User: The target is an ArsR family transcriptional regulator from Pseudomonadota.

Target sequence: MPPNLQPTFRALSDPTRRNILRMLGQRDMTIAEVSAQFDMTRAAVKKHLVVLSDGGLITVRTEGRERINTLNAQALKPVTDWLSWFERFWDTHLDALKDAIETEDTELEKDTKDDTGHHTND

Starting minibinder sequence: SWLIRVVRKELAGLEKIQKKLMKMLLEKFRPGISGAAKWLFEISLERLRRKLVKLLNKIKSERKREEALRMVDEMIERLREEMEREIRAQ

Modelled complex:
């Protein structure tokens, strides 16, 4: 893991912060809206939002007197790129499954062309 | 049946790969931030589940398709339970 992702991973380690991110993935929210969802004081929510912002996982914009918190999905790209590299290890197994399914389809066609017309239920 | 045996074999291989990912994540994350390791593991499991479901839905036999999809669900659940155990053991 690159060391520059440490604040991001620290921010993700708390289940409340992960739930806040899940809700922000659905819509942008003010501090008051987040507070209402979690039965927490605004001060407690602000502490979580600071940690999320320090981890680069949210951004804040001002609309009038309101501060709107927005998920920054781009902050997750280095993490998802690393997982994508790991996913290449799946390819051999996924290809074998694909080939087996296609082979089964070919054998079903041969069975249905038998002169008796029977279908096997395996 | 032959197809179900192939499904079992290849899912066992995928399960081993995911266990290696689990160990890598737990080594990279100290016990105080193992929640991040768990969350990343869940992302990978969901991506794998989606790829498997998309592929196995192409099985024409309803009985074999349902059995293969159950095997995926069972593998995913085993991996989740093992991750939970590994985190508690830290």
């Amino acid at each position: 893991m690159p060391p520059n992702l440490q604040p991001t991973f620290r921010a993700l380690s708390d289940p409340t912060r992960r739930n806040i991110l899940r809700m922000l993935g659905q819509r942008d929210m003010t501090i008051a809206e987040v507070s209402a969802q979690f039965d927490m004081t605004r001060a407690a929510v602000k502490k979580h939002l600071v940690v999320l912002s320090d981890g680069g996982l949210i951004t804040v914009r001002t609309e009038g007197r309101e501060r709107i918190n927005t998920l920054n999905a781009q902050a997750l790209k280095p993490v998802t790129d690393w997982l994508s590299w790991f996913e290449r290890f799946w390819d051999t197994h996924l290809d074998a499954l694909k080939d087996a399914i296609e082979t089964e389809d070919t054998e079903l066609e041969k069975d249905t062309k038998d002169d008796t017309g029977h279908h096997t239920n395996d | 049946s032959w197809l179900i045996r192939v499904v079992r074999k290849e899912l066992a291989g995928l399960e081993k790969i995911q266990k290696k990912l689990m160990k890598m994540l737990l080594e990279k994350f100290r016990p105080g931030i193992s929640g991040a390791a768990k969350w990343l593991f869940e992302i990978s499991l969901e991506r794998l589940r989606r790829k498997l479901v998309k592929l196995l839905n192409k099985i024409k036999s309803e009985r074999k398709r349902e059995e293969a999809l159950r095997m995926v669900d069972e593998m995913i659940e085993r991996l989740r339970e093992e991750m939970e155990r590994e985190i508690r053991a830290q």

Expert: Every structure and effect described here comes from computational prediction, with nothing measured.

User: Assess whether the binder replacement M24I damages binding to the target.

Expert: It doesn't; predicted binding is stable. In the binder's first helix, isoleucine rests against target Trp82 as Met24 does, so either hydrophobic side chain seems to serve. Elsewhere, binder Leu55 loses touch with target Leu97 and Ile101. The starting design remains the baseline.

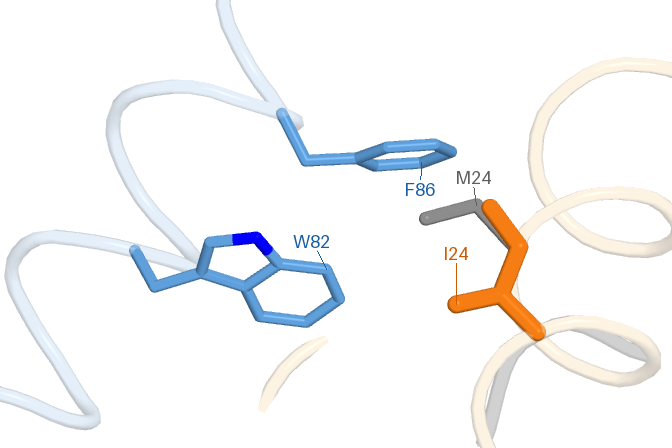
M24I beside target Trp82 and Phe86, with the old side chain gray, the new one orange and target residues blue. Throughout, dashed lines are the polar contacts of just the one model drawn; the text goes by what most predictions agree on, which may be fewer bonds.

User: Rate R47F with L56Y: helps, hurts, or neutral?

Expert: Neutral, by prediction. In the binder's second helix, Phe47 keeps the arginine's contact with target Trp90 but gives up its salt bridge to Glu87. Binder Tyr56 lies against target Leu97 and Ile101, whereas leucine only grazes the latter, but binder Leu55 loses both. Gains and losses may cancel, and neither replacement is kept.

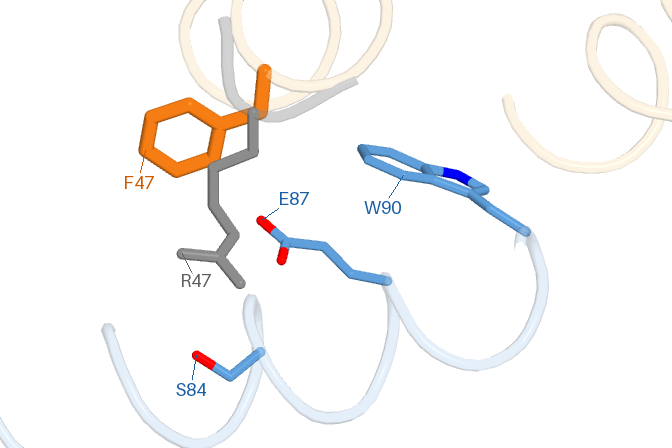
R47F with target Ser84, Glu87 and Trp90.

User: What consequence does L55W have for binding?

Expert: Essentially none is predicted. Binder Leu55, in the second helix, touches target Leu94, Leu97, Lys98 and Ile101, while tryptophan reaches only Lys98. A larger side chain need not cover more of the target. The baseline stays.

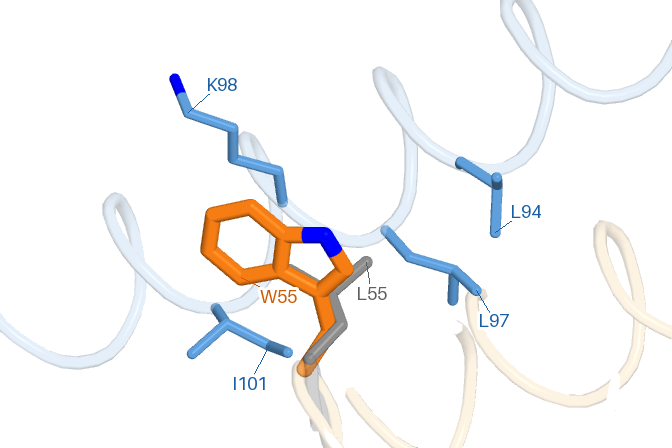
L55W with target Leu94, Leu97, Lys98 and Ile101.

User: Assess whether R63E damages binding.

Expert: It doesn't; modelled binding holds steady. Neither side chain at this third-helix position makes lasting contact with the target, which probably explains why reversing the charge matters so little. It is not carried forward.

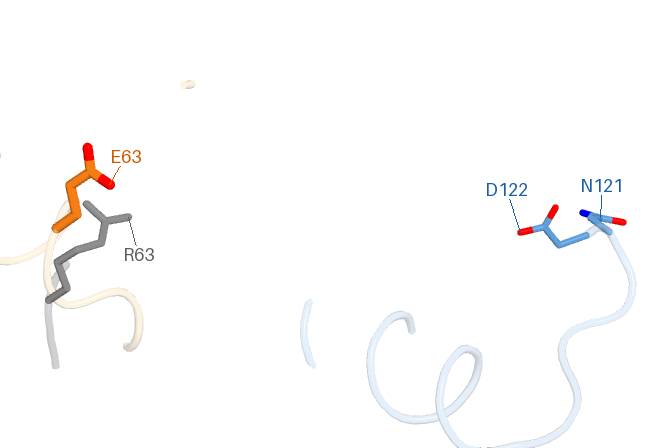
R63E with target Asn121 and Asp122.

User: Does I43A together with R47F help, hurt, or make no difference?

Expert: It makes no real difference to the prediction. Trimming binder Ile43 in the second helix removes its contact with target Leu83. Binder Phe47 still meets target Glu87 and Trp90, though without the salt bridge. Both lost interactions appear dispensable here, and the baseline is unchanged.

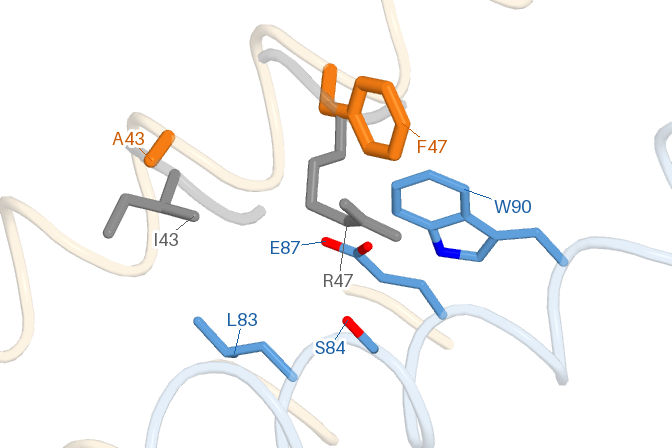
R47F and I43A with target Leu83, Ser84, Glu87 and Trp90.

User: What does K60D do to binding?

Expert: Predicted binding is about the same. Binder Lys60 sits in a loop against target Asp105, and aspartate puts a like charge near that residue. A loop may have enough freedom and exposure to water to soften the repulsion. The lysine stays.

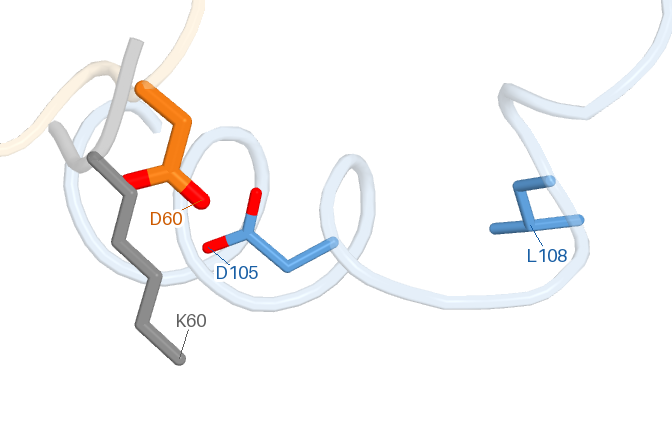
K60D with target Asp105 and Leu108.

User: Assess whether K28I harms binding.

Expert: It doesn't; computed binding is stable. Binder Lys28, in the first helix, only brushes target Met1, while isoleucine settles against Met1 and Trp82. Binder Leu40 also gains target Leu83, but binder Ala36 loses target Phe9, and binder Leu55 loses target Leu97 and Ile101. This looks like an even trade, and it is not kept.

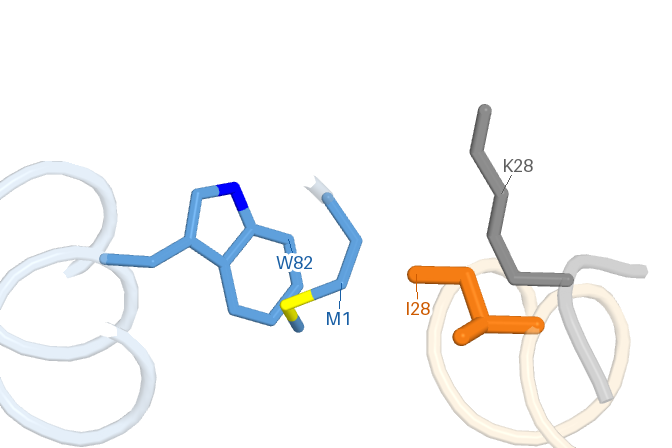
K28I with target Met1 and Trp82.

User: Rate L55F with K64R: helpful, harmful, or neutral?

Expert: Neutral in the predictions. Binder Phe55 retains target Leu94 and Lys98 but misses Leu97 and Ile101. In the binder's third helix, Arg64 preserves the lysine's positive charge and its salt bridge to target Glu104. The starting design is still the baseline.

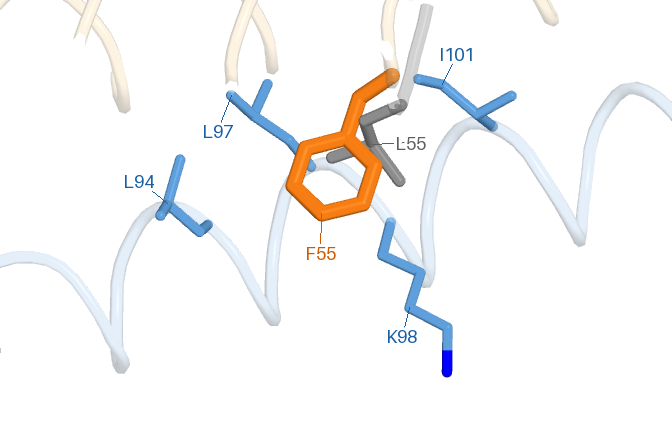
L55F with target Leu94, Leu97, Lys98 and Ile101.

User: What consequence does W39Y have?

Expert: Expected binding is essentially unchanged. In the binder's second helix, tyrosine meets target Leu12 and Arg18 just as tryptophan does, suggesting that a smaller aromatic ring suffices. Binder Leu55 again slips away from target Leu97 and Ile101. The baseline keeps its tryptophan.

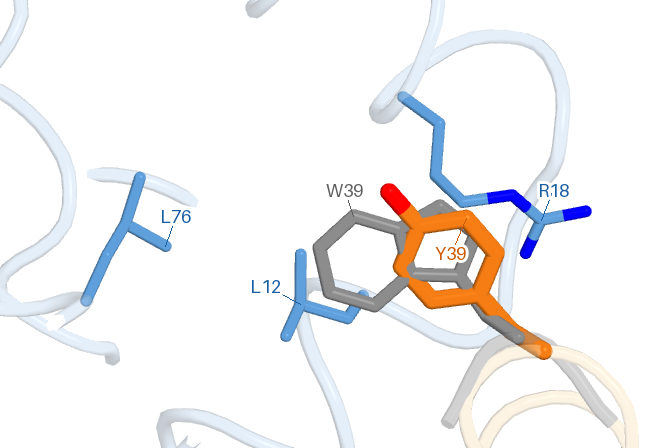
W39Y with target Leu12, Arg18 and Leu76.

User: Assess whether F29V damages binding.

Expert: It doesn't; predicted binding improves. In the loop after the binder's first helix, valine keeps the phenylalanine's contact with target Phe9, and binder Ile33 now reaches that ring too. The smaller side chain may let the loop fit more closely around it. Binder Leu55 loses target Leu97 and Ile101, as in several neutral steps. F29V enters the baseline.

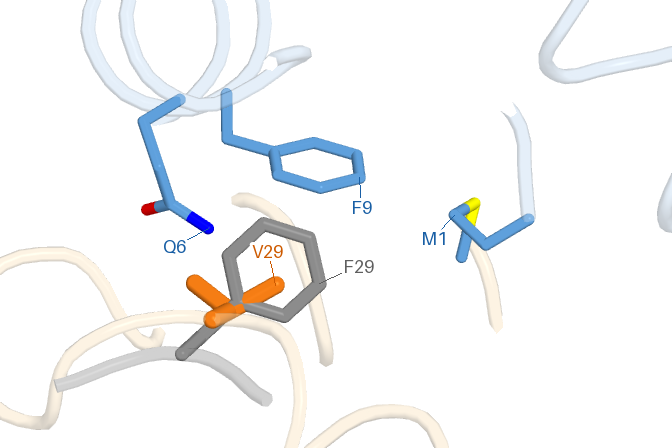
F29V with target Met1, Gln6 and Phe9.

User: Rate A36Q with L52R: helps, hurts, or neutral?

Expert: Hurts, and the predicted loss is large. Both lie in the binder's second helix. Ala36 fits against target Phe9, Leu12 and Ser13, and glutamine exchanges Leu12 for Arg10. Binder Arg52 still touches target Leu94, but brings a charge to a contact between leucines. Binder Leu21, Met24 and Val29 lose target Leu83, Trp82 and Phe9 respectively, while binder Leu25 gains target Met1.

Crowding by the glutamine, a poorly placed charge, or both could be shifting the binder; this step cannot separate them. Neither replacement is kept.

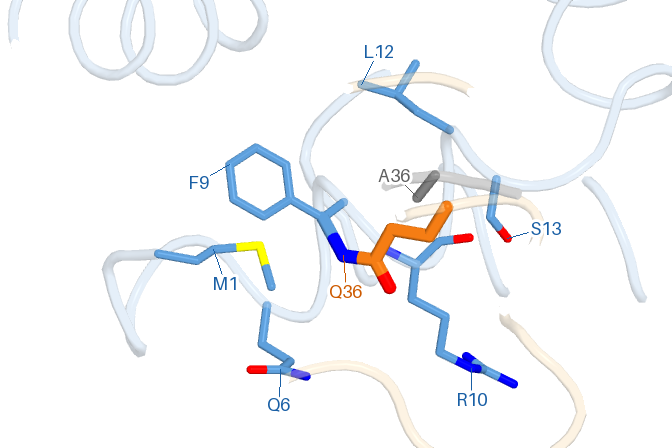
A36Q with target Phe9, Arg10, Leu12 and Ser13.

User: How do S44Y and R47K together affect binding?

Expert: Modelled binding hardly moves. In the second helix, binder Ser44 hydrogen bonds to target Glu87, while tyrosine instead leans on Leu83 and Glu87. Binder Lys47 maintains the arginine's salt bridge to target Glu87 and contact with Trp90. Backbone hydrogen bonds also appear between binder Ile33 and Ala36 and target Ser13, with no evident benefit. The baseline still carries F29V alone.

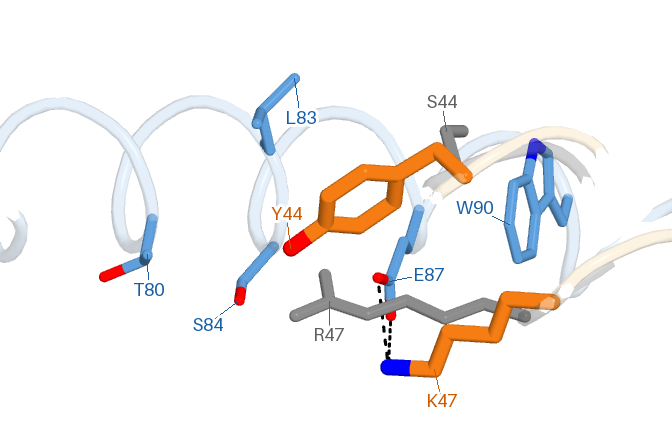
R47K and S44Y with target Leu83, Glu87 and Trp90.

User: Assess whether V6F with L21Y damages binding.

Expert: It doesn't; binding is predicted to strengthen. Both are in the binder's first helix. Val6 touches only target Ala100, whereas phenylalanine spans Ala96, Leu97 and Ala100, plausibly because the small alanines leave room for a ring. Binder Tyr21 keeps the leucine's contacts with target Leu83 and Phe86 but loses Trp82.

Elsewhere, binder Trp2 meets and hydrogen bonds to target Glu104, and binder Lys28 reaches target Trp82. Binder Glu10 loses its packing against target His93, and binder Ser44 its hydrogen bond to target Glu87. Both replacements join the baseline, though this step alone cannot credit either.

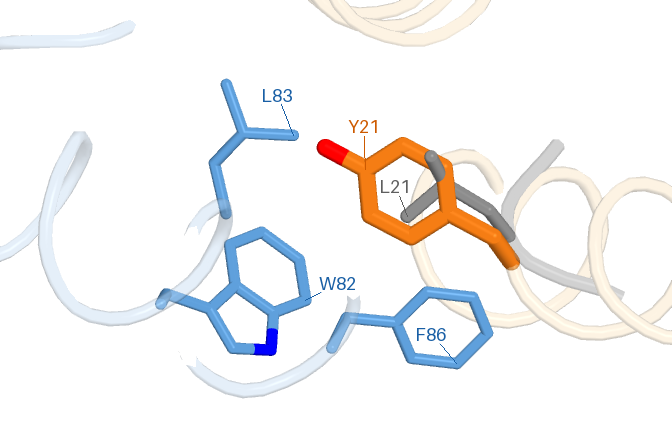
L21Y with target Trp82, Leu83 and Phe86.

User: Rate I33Y: helps, hurts, or neutral?

Expert: Helps, according to the prediction. Binder Ile33, in the loop, touches target Phe9 and Arg10; tyrosine holds both and adds Gln6. Its broad ring and polar tip may suit this mix of aromatic and polar neighbours. Although binder Leu40 loses target Phe9, I33Y is carried forward.

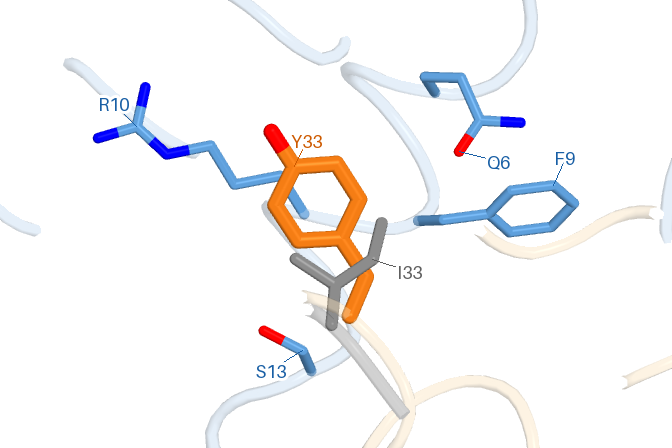
I33Y with target Gln6, Phe9, Arg10 and Ser13.

User: What consequence does K58R have for binding?

Expert: None of note is predicted. Binder Lys58, in the second helix, skims target Ile101 and Asp105, while arginine forms a salt bridge to Glu102. Binder Leu3 meanwhile loses target Ile101. Salt bridges open to water often add little, which may apply here. The baseline stands.

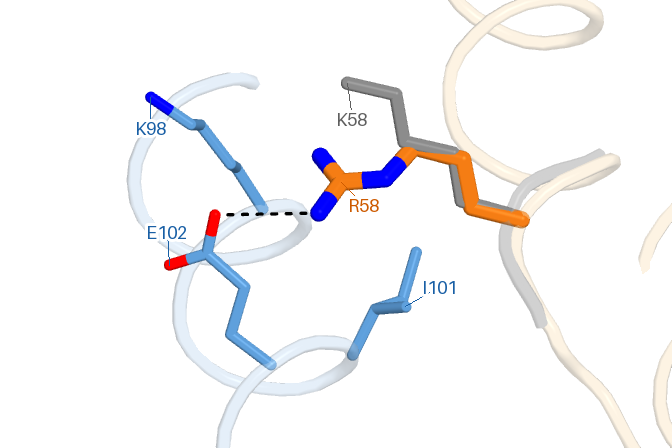
K58R with target Lys98, Ile101 and Glu102.

User: Assess whether the reversal Y21L damages binding.

Expert: It doesn't; computed binding is stable. Binder Leu21 regains target Trp82 alongside Leu83 and Phe86, and binder Ser44 recovers its hydrogen bond to target Glu87. Since leucine does about as well as tyrosine, V6F probably accounts for the earlier paired gain. The baseline retains Tyr21.

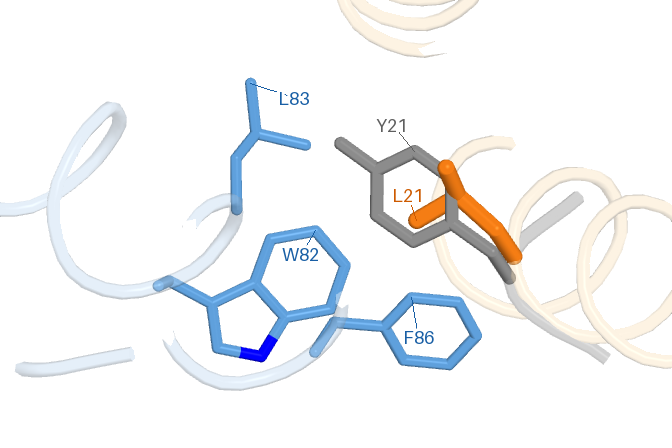
Y21L with target Trp82, Leu83 and Phe86.

User: Which design is best overall?

Expert: The one carrying V6F, L21Y, F29V and I33Y. Its predicted binding is far better than the starting design's, and its interface is modelled with confidence.

Its sequence: SWLIRFVRKELAGLEKIQKKYMKMLLEKVRPGYSGAAKWLFEISLERLRRKLVKLLNKIKSERKREEALRMVDEMIERLREEMEREIRAQ

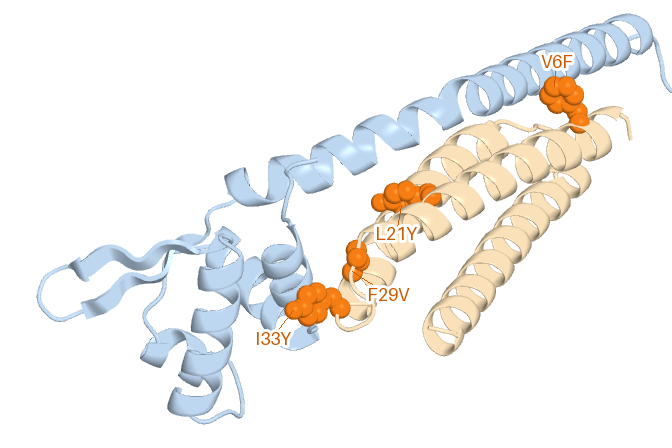
The whole final complex, with the target pale blue, the binder pale orange and side chains that differ from the start as orange spheres.

User: What does this target want from a binder?

Expert: The predictions favor close packing at two patches. At target Ala96, Leu97 and Ala100, they appear to favor an aromatic ring at binder position 6. Around target Phe9, they favor a compact valine at binder position 29 and a tyrosine at 33.

Between those patches, hydrophobic binder side chains at 14, 17, 21, 24, 25, 48 and 52 cover target Trp82, Leu83, Phe86, Phe89, Trp90 and Leu94. Binder Glu10 and Gln18 hydrogen bond to target His93 and Trp90 respectively. Most of these positions are untested, so their importance is inferred from contacts.

Binder positions 21, 24, 39, 47 and 55 tolerate the alternatives tried, and adjusting charged side chains at 58, 60, 63 and 64 brings no predicted gain. The thing to avoid is combining a larger polar side chain at binder position 36 with a charge at 52; the predictions favor leaving the first small and the second hydrophobic.